# Fitting a nanobody to a helical face of a DUF2007 protein

This site on a bacterial DUF2007 domain-containing protein poses a problem of mixed chemistry. A binder must cover aromatic and aliphatic side chains on a largely helical surface while accommodating the acidic, basic and polar groups among them. Every structure and binding effect described here comes from computation, not measurement.

Target sequence: MENDSKIIEIFSGTPWEAEMVKSLLENAEIESFIKNAAFNSNMYDPIYASGTKVMILESDKSRAKIIVDEYYENLKKRSDD

Starting nanobody (VHH): QVQLQESGGGLVQAGGSLRLSCVASGRLSSAWARVWFRQAPGKERKFVAAIWGDLIAYAESVKGRFTISRDNAKNTVHLQMNSLKPEDTAVYYCHSAKPGSSYSYWGKGTQVTVSS

This is the structural model for those sequences.
Amino acid sequence: MENDSKIIEIFSGTPWEAEMVKSLLENAEIESFIKNAAFNSNMYDPIYASGTKVMILESDKSRAKIIVDEYYENLKKRSDD
Amino acid sequence: QVQLQESGGGLVQAGGSLRLSCVASGRLSSAWARVWFRQAPGKERKFVAAIWGDLIAYAESVKGRFTISRDNAKNTVHLQMNSLKPEDTAVYYCHSAKPGSSYSYWGKGTQVTVSS
Repeated sequence: MENDSKIIEIFSGTPWEAEMVKSLLENAEIESFIKNAAFNSNMYDPIYASGTKVMILESDKSRAKIIVDEYYENLKKRSDD
Repeated sequence: QVQLQESGGGLVQAGGSLRLSCVASGRLSSAWARVWFRQAPGKERKFVAAIWGDLIAYAESVKGRFTISRDNAKNTVHLQMNSLKPEDTAVYYCHSAKPGSSYSYWGKGTQVTVSS
């Protein structure tokens, strides 16, 4: 069955970070969608808090990992500023 | 300590263009993303576009119509909005965030109204 691939999380972060990762994946023609934190999320989480997830088909994991590594490299470069 | 000020909002006919700007009152290093969100009446604030270092992202609903850019010398980020639709009507907020930081900055917003 073509739809037997699992849906997995490839990234979790704040809303804009998740959108950044999703955009990078889509530029590489990898379908993805955003899943927000459960409705019982911590009341102290502002809109920039972690808990926004980027979901993909497991069959795309190898390609998606390369793209997400690009995001983490940018994070690493900027963390010292 | 940093203050963000949006400008460039207004009333425009569908199909028209607007250019939003957001000036930061102080220097924001490259560790800080510059982000646009928007909020329509009665709706939650939604992501529009972000620029962070060399990376740029757009919400699907604006991709191909909006372009984010920055001028680091002026501490300014821009949002060029083309082919505007009534659905783009919202208050647009400038936001700056650094991953891992417990605080961020928000502007007061600028109204964009797109009439049919």

Each candidate adds mutations to the template, meaning the best design so far, and is compared with it. All mutations are in the binder, whose three recognition loops are CDR1, CDR2 and CDR3.

## 1. W52V/P99R

Trp52 in CDR2 lies against the target's Trp16, Tyr71, Asn74, Leu75 and Arg78, with a backbone hydrogen bond to Asn74. Pro99 in CDR3 touches target Trp16 and Leu75. Against the template, this candidate ties on predicted affinity and is set aside.

Val52 keeps only Leu75, while Arg99 meets target Tyr72 and Leu75 and forms a salt bridge with Glu17. The new pairing may offset lost packing, though the binder also shifts position.

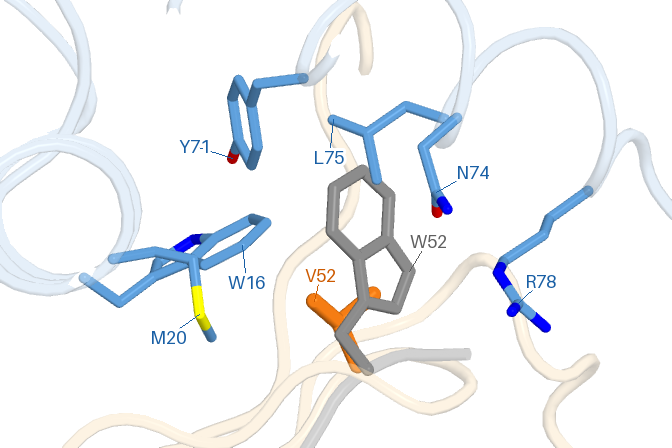
W52V near target Trp16, Tyr71 and Leu75, with the old side chain gray, the new one orange and target residues blue. Throughout, dashed lines are the polar contacts of just the one model drawn; the description keeps to bonds found in a majority of the models.

## 2. G53D

Gly53 in CDR2 only grazes target Asn74 and Arg78. The mutation is classed as affinity-neutral in the prediction, so the template stands.

Asp53 forms a salt bridge with Arg78, but binder Ser30 stops packing against that arginine. The cost of stripping water from the charges may also cancel their attraction.

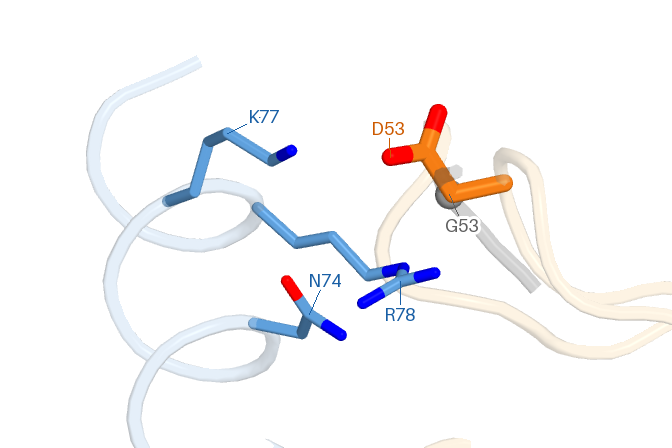
G53D beside target Asn74, Lys77 and Arg78.

## 3. S29G

Ser29 in CDR1 rests against target Asp81. Grafting S29G onto the template leaves its modelled grip about the same, and the mutation is not kept.

Gly29 hardly reaches Asp81, and binder Ser30 loses its packing with target Arg78. These contacts probably contribute little.

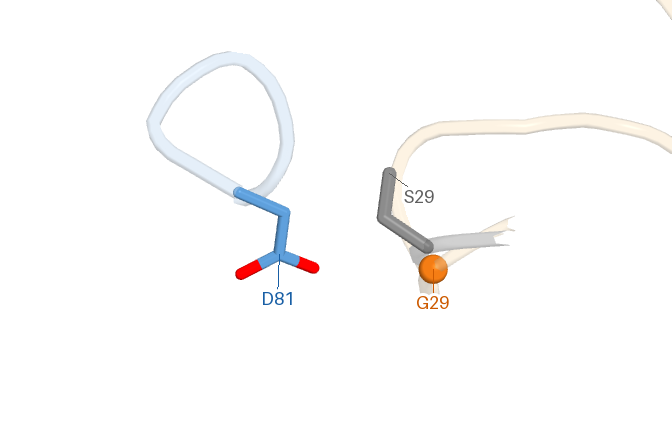
S29G beside target Asp81.

## 4. W52F

Phenylalanine replaces the CDR2 tryptophan that spans target Trp16, Tyr71, Asn74, Leu75 and Arg78. This candidate wins on predicted affinity and becomes the template.

Phe52 retains Trp16, Leu75 and Arg78, while binder Leu55 picks up Tyr71. The smaller ring may fit more comfortably while preserving coverage that valine gave up.

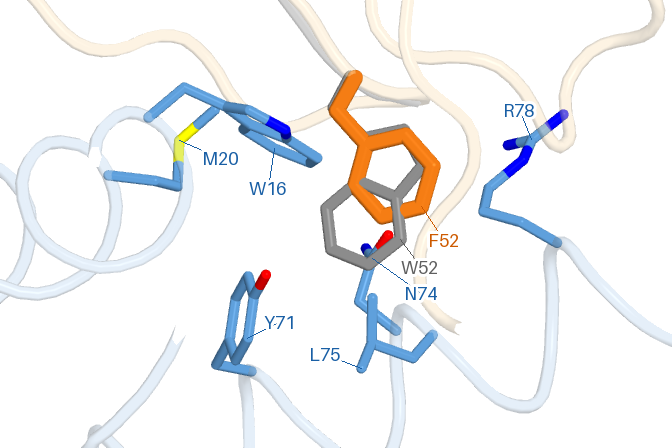
W52F among target Trp16, Tyr71, Leu75 and Arg78.

## 5. D54T

Asp54 in CDR2 makes only marginal contact with target Arg78. The prediction classes D54T as affinity-reducing, so aspartate stays.

Thr54 has equally little contact with Arg78, which leaves the loss unexplained.

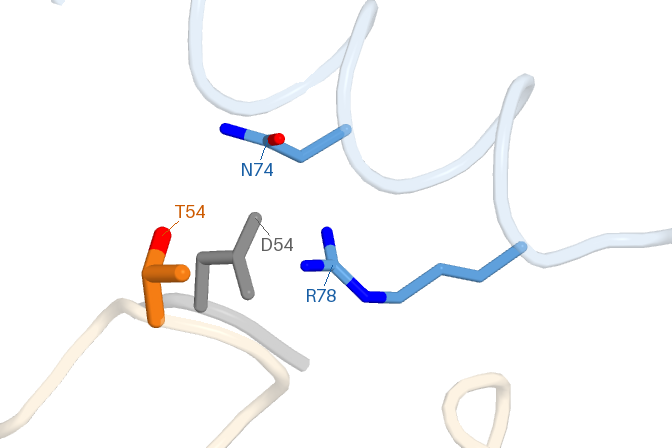
D54T near target Asn74 and Arg78.

## 6. A33I/L55G

Ala33 in CDR1 sits against target Trp16, and Leu55 in CDR2 covers target Met20, Leu24, Tyr71 and Asn74. Grafting both mutations onto the template greatly loosens its predicted grip, and neither is kept.

The model cannot place this binder reliably, so its contacts are unknown. Isoleucine may crowd Trp16, and glycine removes a hydrophobic side chain, but the effects cannot be separated.

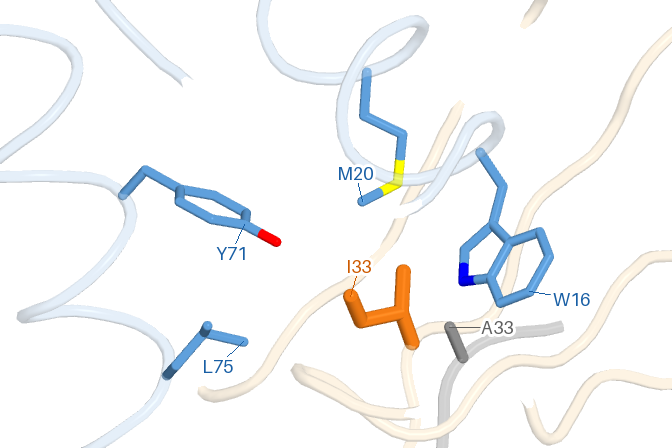
A33I with target Trp16, Met20, Tyr71 and Leu75.

## 7. A31I

Ala31 in CDR1 just brushes target Arg78. Against the template, the A31I candidate loses on computed affinity and is dropped.

Ile31 packs against target Arg78 and Ser79, and binder Lys63 gains a salt bridge to target Glu26. Despite the added contact, a bulky nonpolar group may be a poor match for this polar edge.

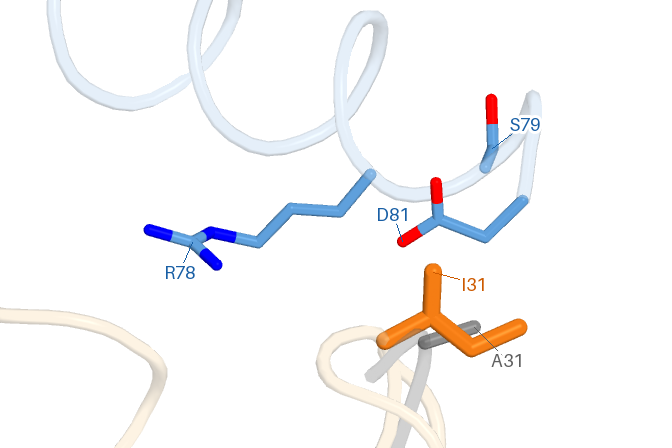
A31I beside target Arg78, Ser79 and Asp81.

## 8. G53R/L55I

In CDR2, Gly53 skims target Arg78, while Leu55 contacts target Met20, Leu24, Tyr71 and Asn74. The pair is predicted to be affinity-neutral and is not carried forward.

Arg53 hydrogen-bonds to Asn74 and the target backbone at Asn74 and Lys77. Ile55 keeps Met20, Leu24 and Tyr71, but binder Phe52 trades target Trp16 and Arg78 for Met20. Polar gains may balance disturbed packing.

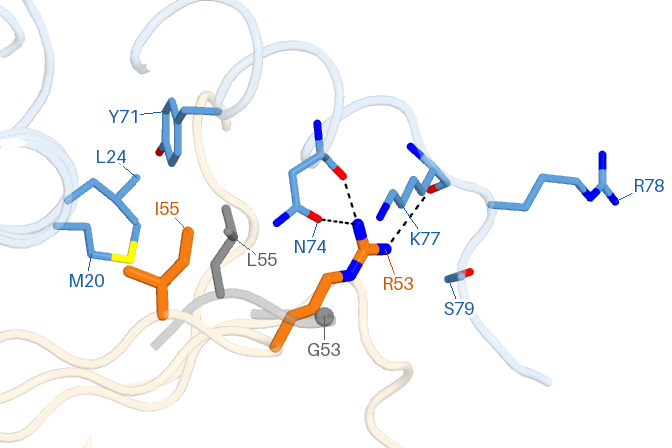
G53R/L55I with target Met20, Leu24, Tyr71, Asn74 and Lys77.

## 9. G53Q

Glutamine replaces the same CDR2 glycine, which scarcely meets target Arg78. Adding G53Q loosens the template's modelled grip, so glycine remains.

Gln53 hydrogen-bonds to the backbone of target Asn74 and leans on Lys77. No candidate with a side chain here has improved, suggesting that such contacts at best repay the cost of ordering and dehydrating it.

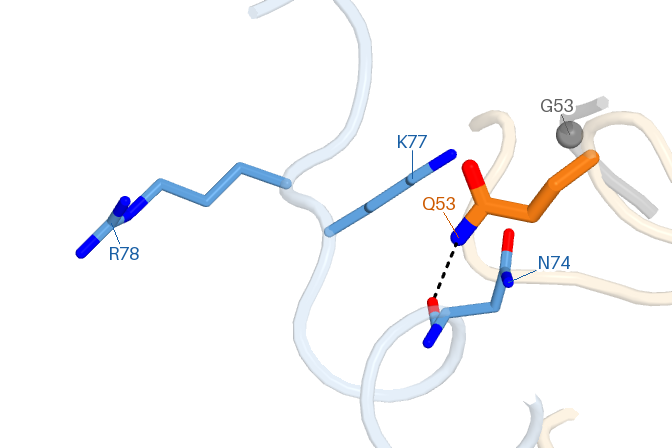
G53Q beside target Asn74, Lys77 and Arg78.

## 10. A31Y/L55Y

Tyrosines replace Ala31, which grazes target Arg78, and Leu55, which covers target Met20, Leu24, Tyr71 and Asn74. This candidate loses heavily on predicted affinity and is discarded.

Tyr31 reaches target Arg78 and Asp80, while Tyr55 keeps leucine's partners and adds a hydrogen bond to Asn74. These contacts do not explain the loss, though either ring might be too bulky.

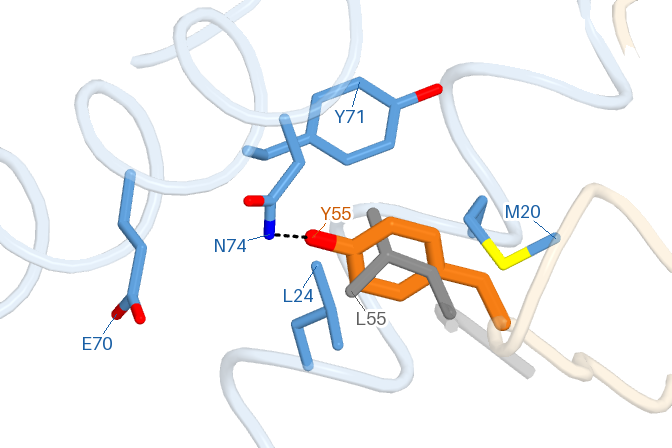
L55Y among target Met20, Leu24, Tyr71 and Asn74.

## 11. D54P

Proline replaces Asp54, the CDR2 residue at the fringe of target Arg78. The computed classification is affinity-neutral, and the template is unchanged.

Pro54 likewise makes little contact. Since proline is tolerated and threonine is not, loop shape may matter more here than charge.

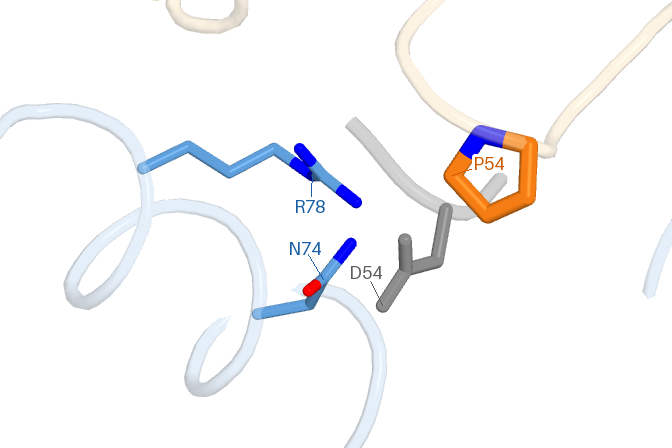
D54P near target Asn74 and Arg78.

## 12. A57G

Ala57 in CDR2 rests on target Met20. Grafting A57G onto the template improves its predicted grip, and the mutation is carried forward with W52F.

Gly57 only skims target Met20 and Ser23, but binder Tyr58 gains a backbone hydrogen bond to Ser23. Binder Lys63 bonds to target Asn27, and binder Phe52 reaches target Tyr71. Removing the methyl group probably lets this stretch settle closer.

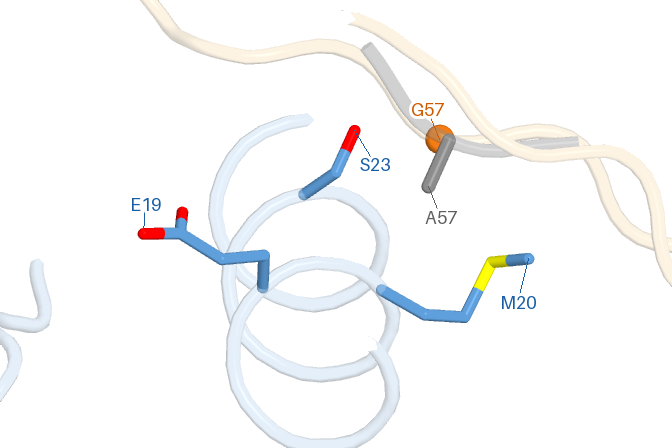
A57G beside target Glu19, Met20 and Ser23.

## 13. A33V

Valine adds two methyl groups to Ala33, the CDR1 residue against target Trp16. The prediction classes it as strongly affinity-reducing, so alanine stays.

No dependable binding arrangement emerges. Both candidates with a branched residue here behave this way, suggesting that Trp16 leaves little spare room.

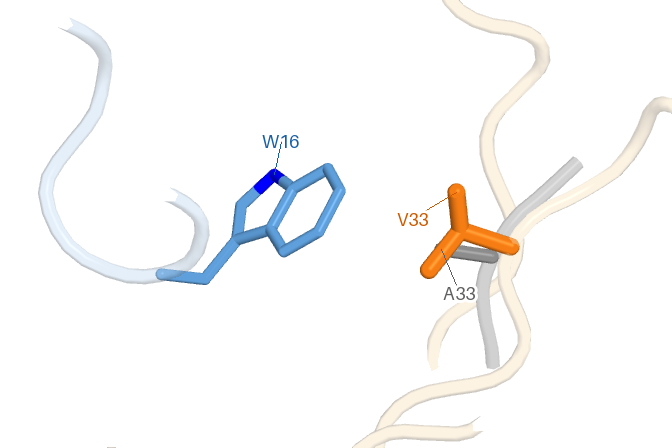
A33V beside target Trp16.

## 14. S30R

Ser30 in CDR1 touches target Arg78 and hydrogen-bonds to Asp81. Against the template, S30R loses on expected affinity and is not kept.

Arg30 contacts both residues and makes a backbone hydrogen bond to Asp81, but brings its positive charge close to Arg78. Repulsion plausibly outweighs the extra contact.

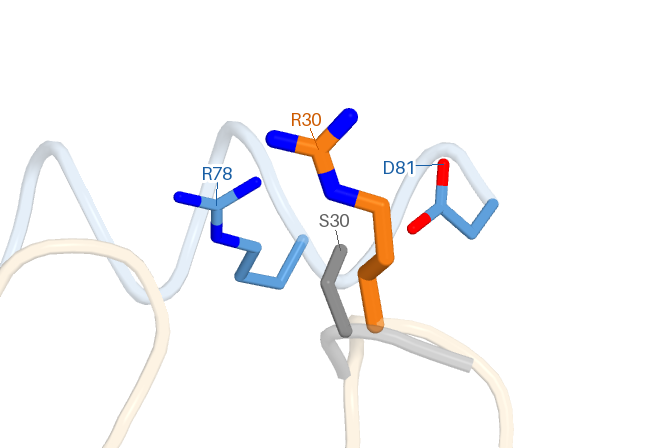
S30R beside target Arg78 and Asp81.

## 15. S30G/Y103D

Ser30 contacts target Arg78 and Asp81, while Tyr103 in CDR3 lightly brushes target Tyr48. Together the mutations strengthen the modelled grip, and both join the template.

Gly30 retains only faint contact, Asp103 has no stable target partner, and binder Ala31 stops packing against Arg78. The contacts do not account for the gain. The loops may relax, but neither mutation can be credited alone.

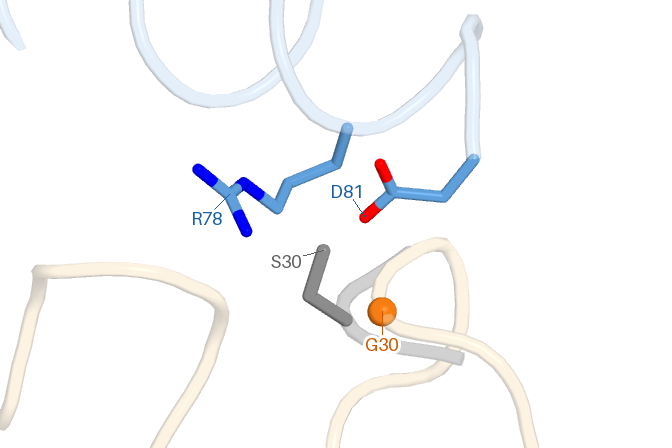
S30G beside target Arg78 and Asp81.

## 16. S104G

Ser104 in CDR3 makes glancing contact with target Tyr48. This candidate loses to the template on predicted affinity, so serine stays.

Gly104 has no lasting contact. Binder Gly100 gains a backbone hydrogen bond to target Glu17, but binder Phe52 loses its backbone bond to target Asn74, and binder Ala97 leaves target Trp16. Added flexibility may unsettle CDR3 and its neighbors.

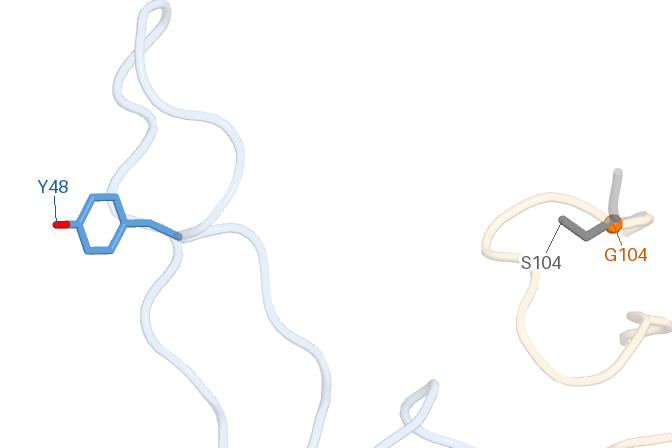
S104G near target Tyr48.

## What the predictions favor

The best design is candidate 15, carrying S30G/W52F/A57G/Y103D. It is predicted to bind far better than the starting nanobody, and its interface is modelled with confidence.

Final sequence: QVQLQESGGGLVQAGGSLRLSCVASGRLSGAWARVWFRQAPGKERKFVAAIFGDLIGYAESVKGRFTISRDNAKNTVHLQMNSLKPEDTAVYYCHSAKPGSSDSYWGKGTQVTVSS

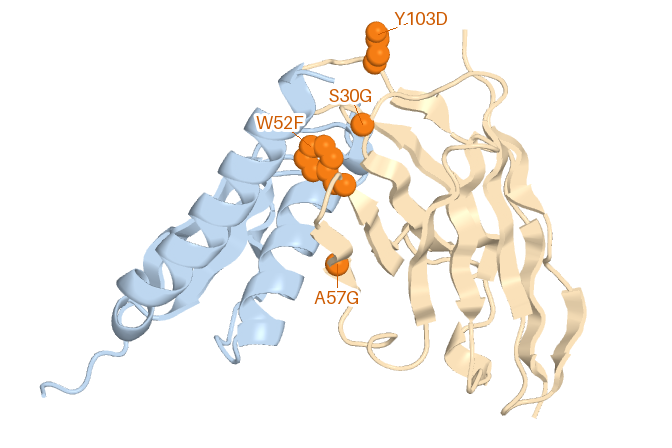
The final complex, with the target pale blue, the binder pale orange and side chains that differ from the start as orange spheres.

The predictions favor a close hydrophobic enclosure for target Trp16, built from binder Ala33, Val35, Phe37, Phe47, Phe52, Ala97 and Pro99. Position 33 does best as a small alanine, and position 52 as a compact aromatic. Alongside, the binder's aliphatic Leu55 covers target Met20, Leu24 and Tyr71, while framework Trp106 covers target Ile47 and Tyr48.

Polar contacts surround this core. Glycine at binder position 57 appears to let the Tyr58 backbone reach target Ser23, and the backbones of binder Phe52 and Asp54 bond to target Asn74. Binder Asp54, Glu60 and Lys63 pair with target Lys77, Lys22 and Asn27, respectively.

In the binder, the predictions disfavor branching at 33, bulk at 31, arginine at 30, glutamine at 53, threonine at 54 and glycine at 104. Adding contacts around target Arg78 brings no computed gain in these candidates. What the models favor is selective trimming that leaves the hydrophobic core covered.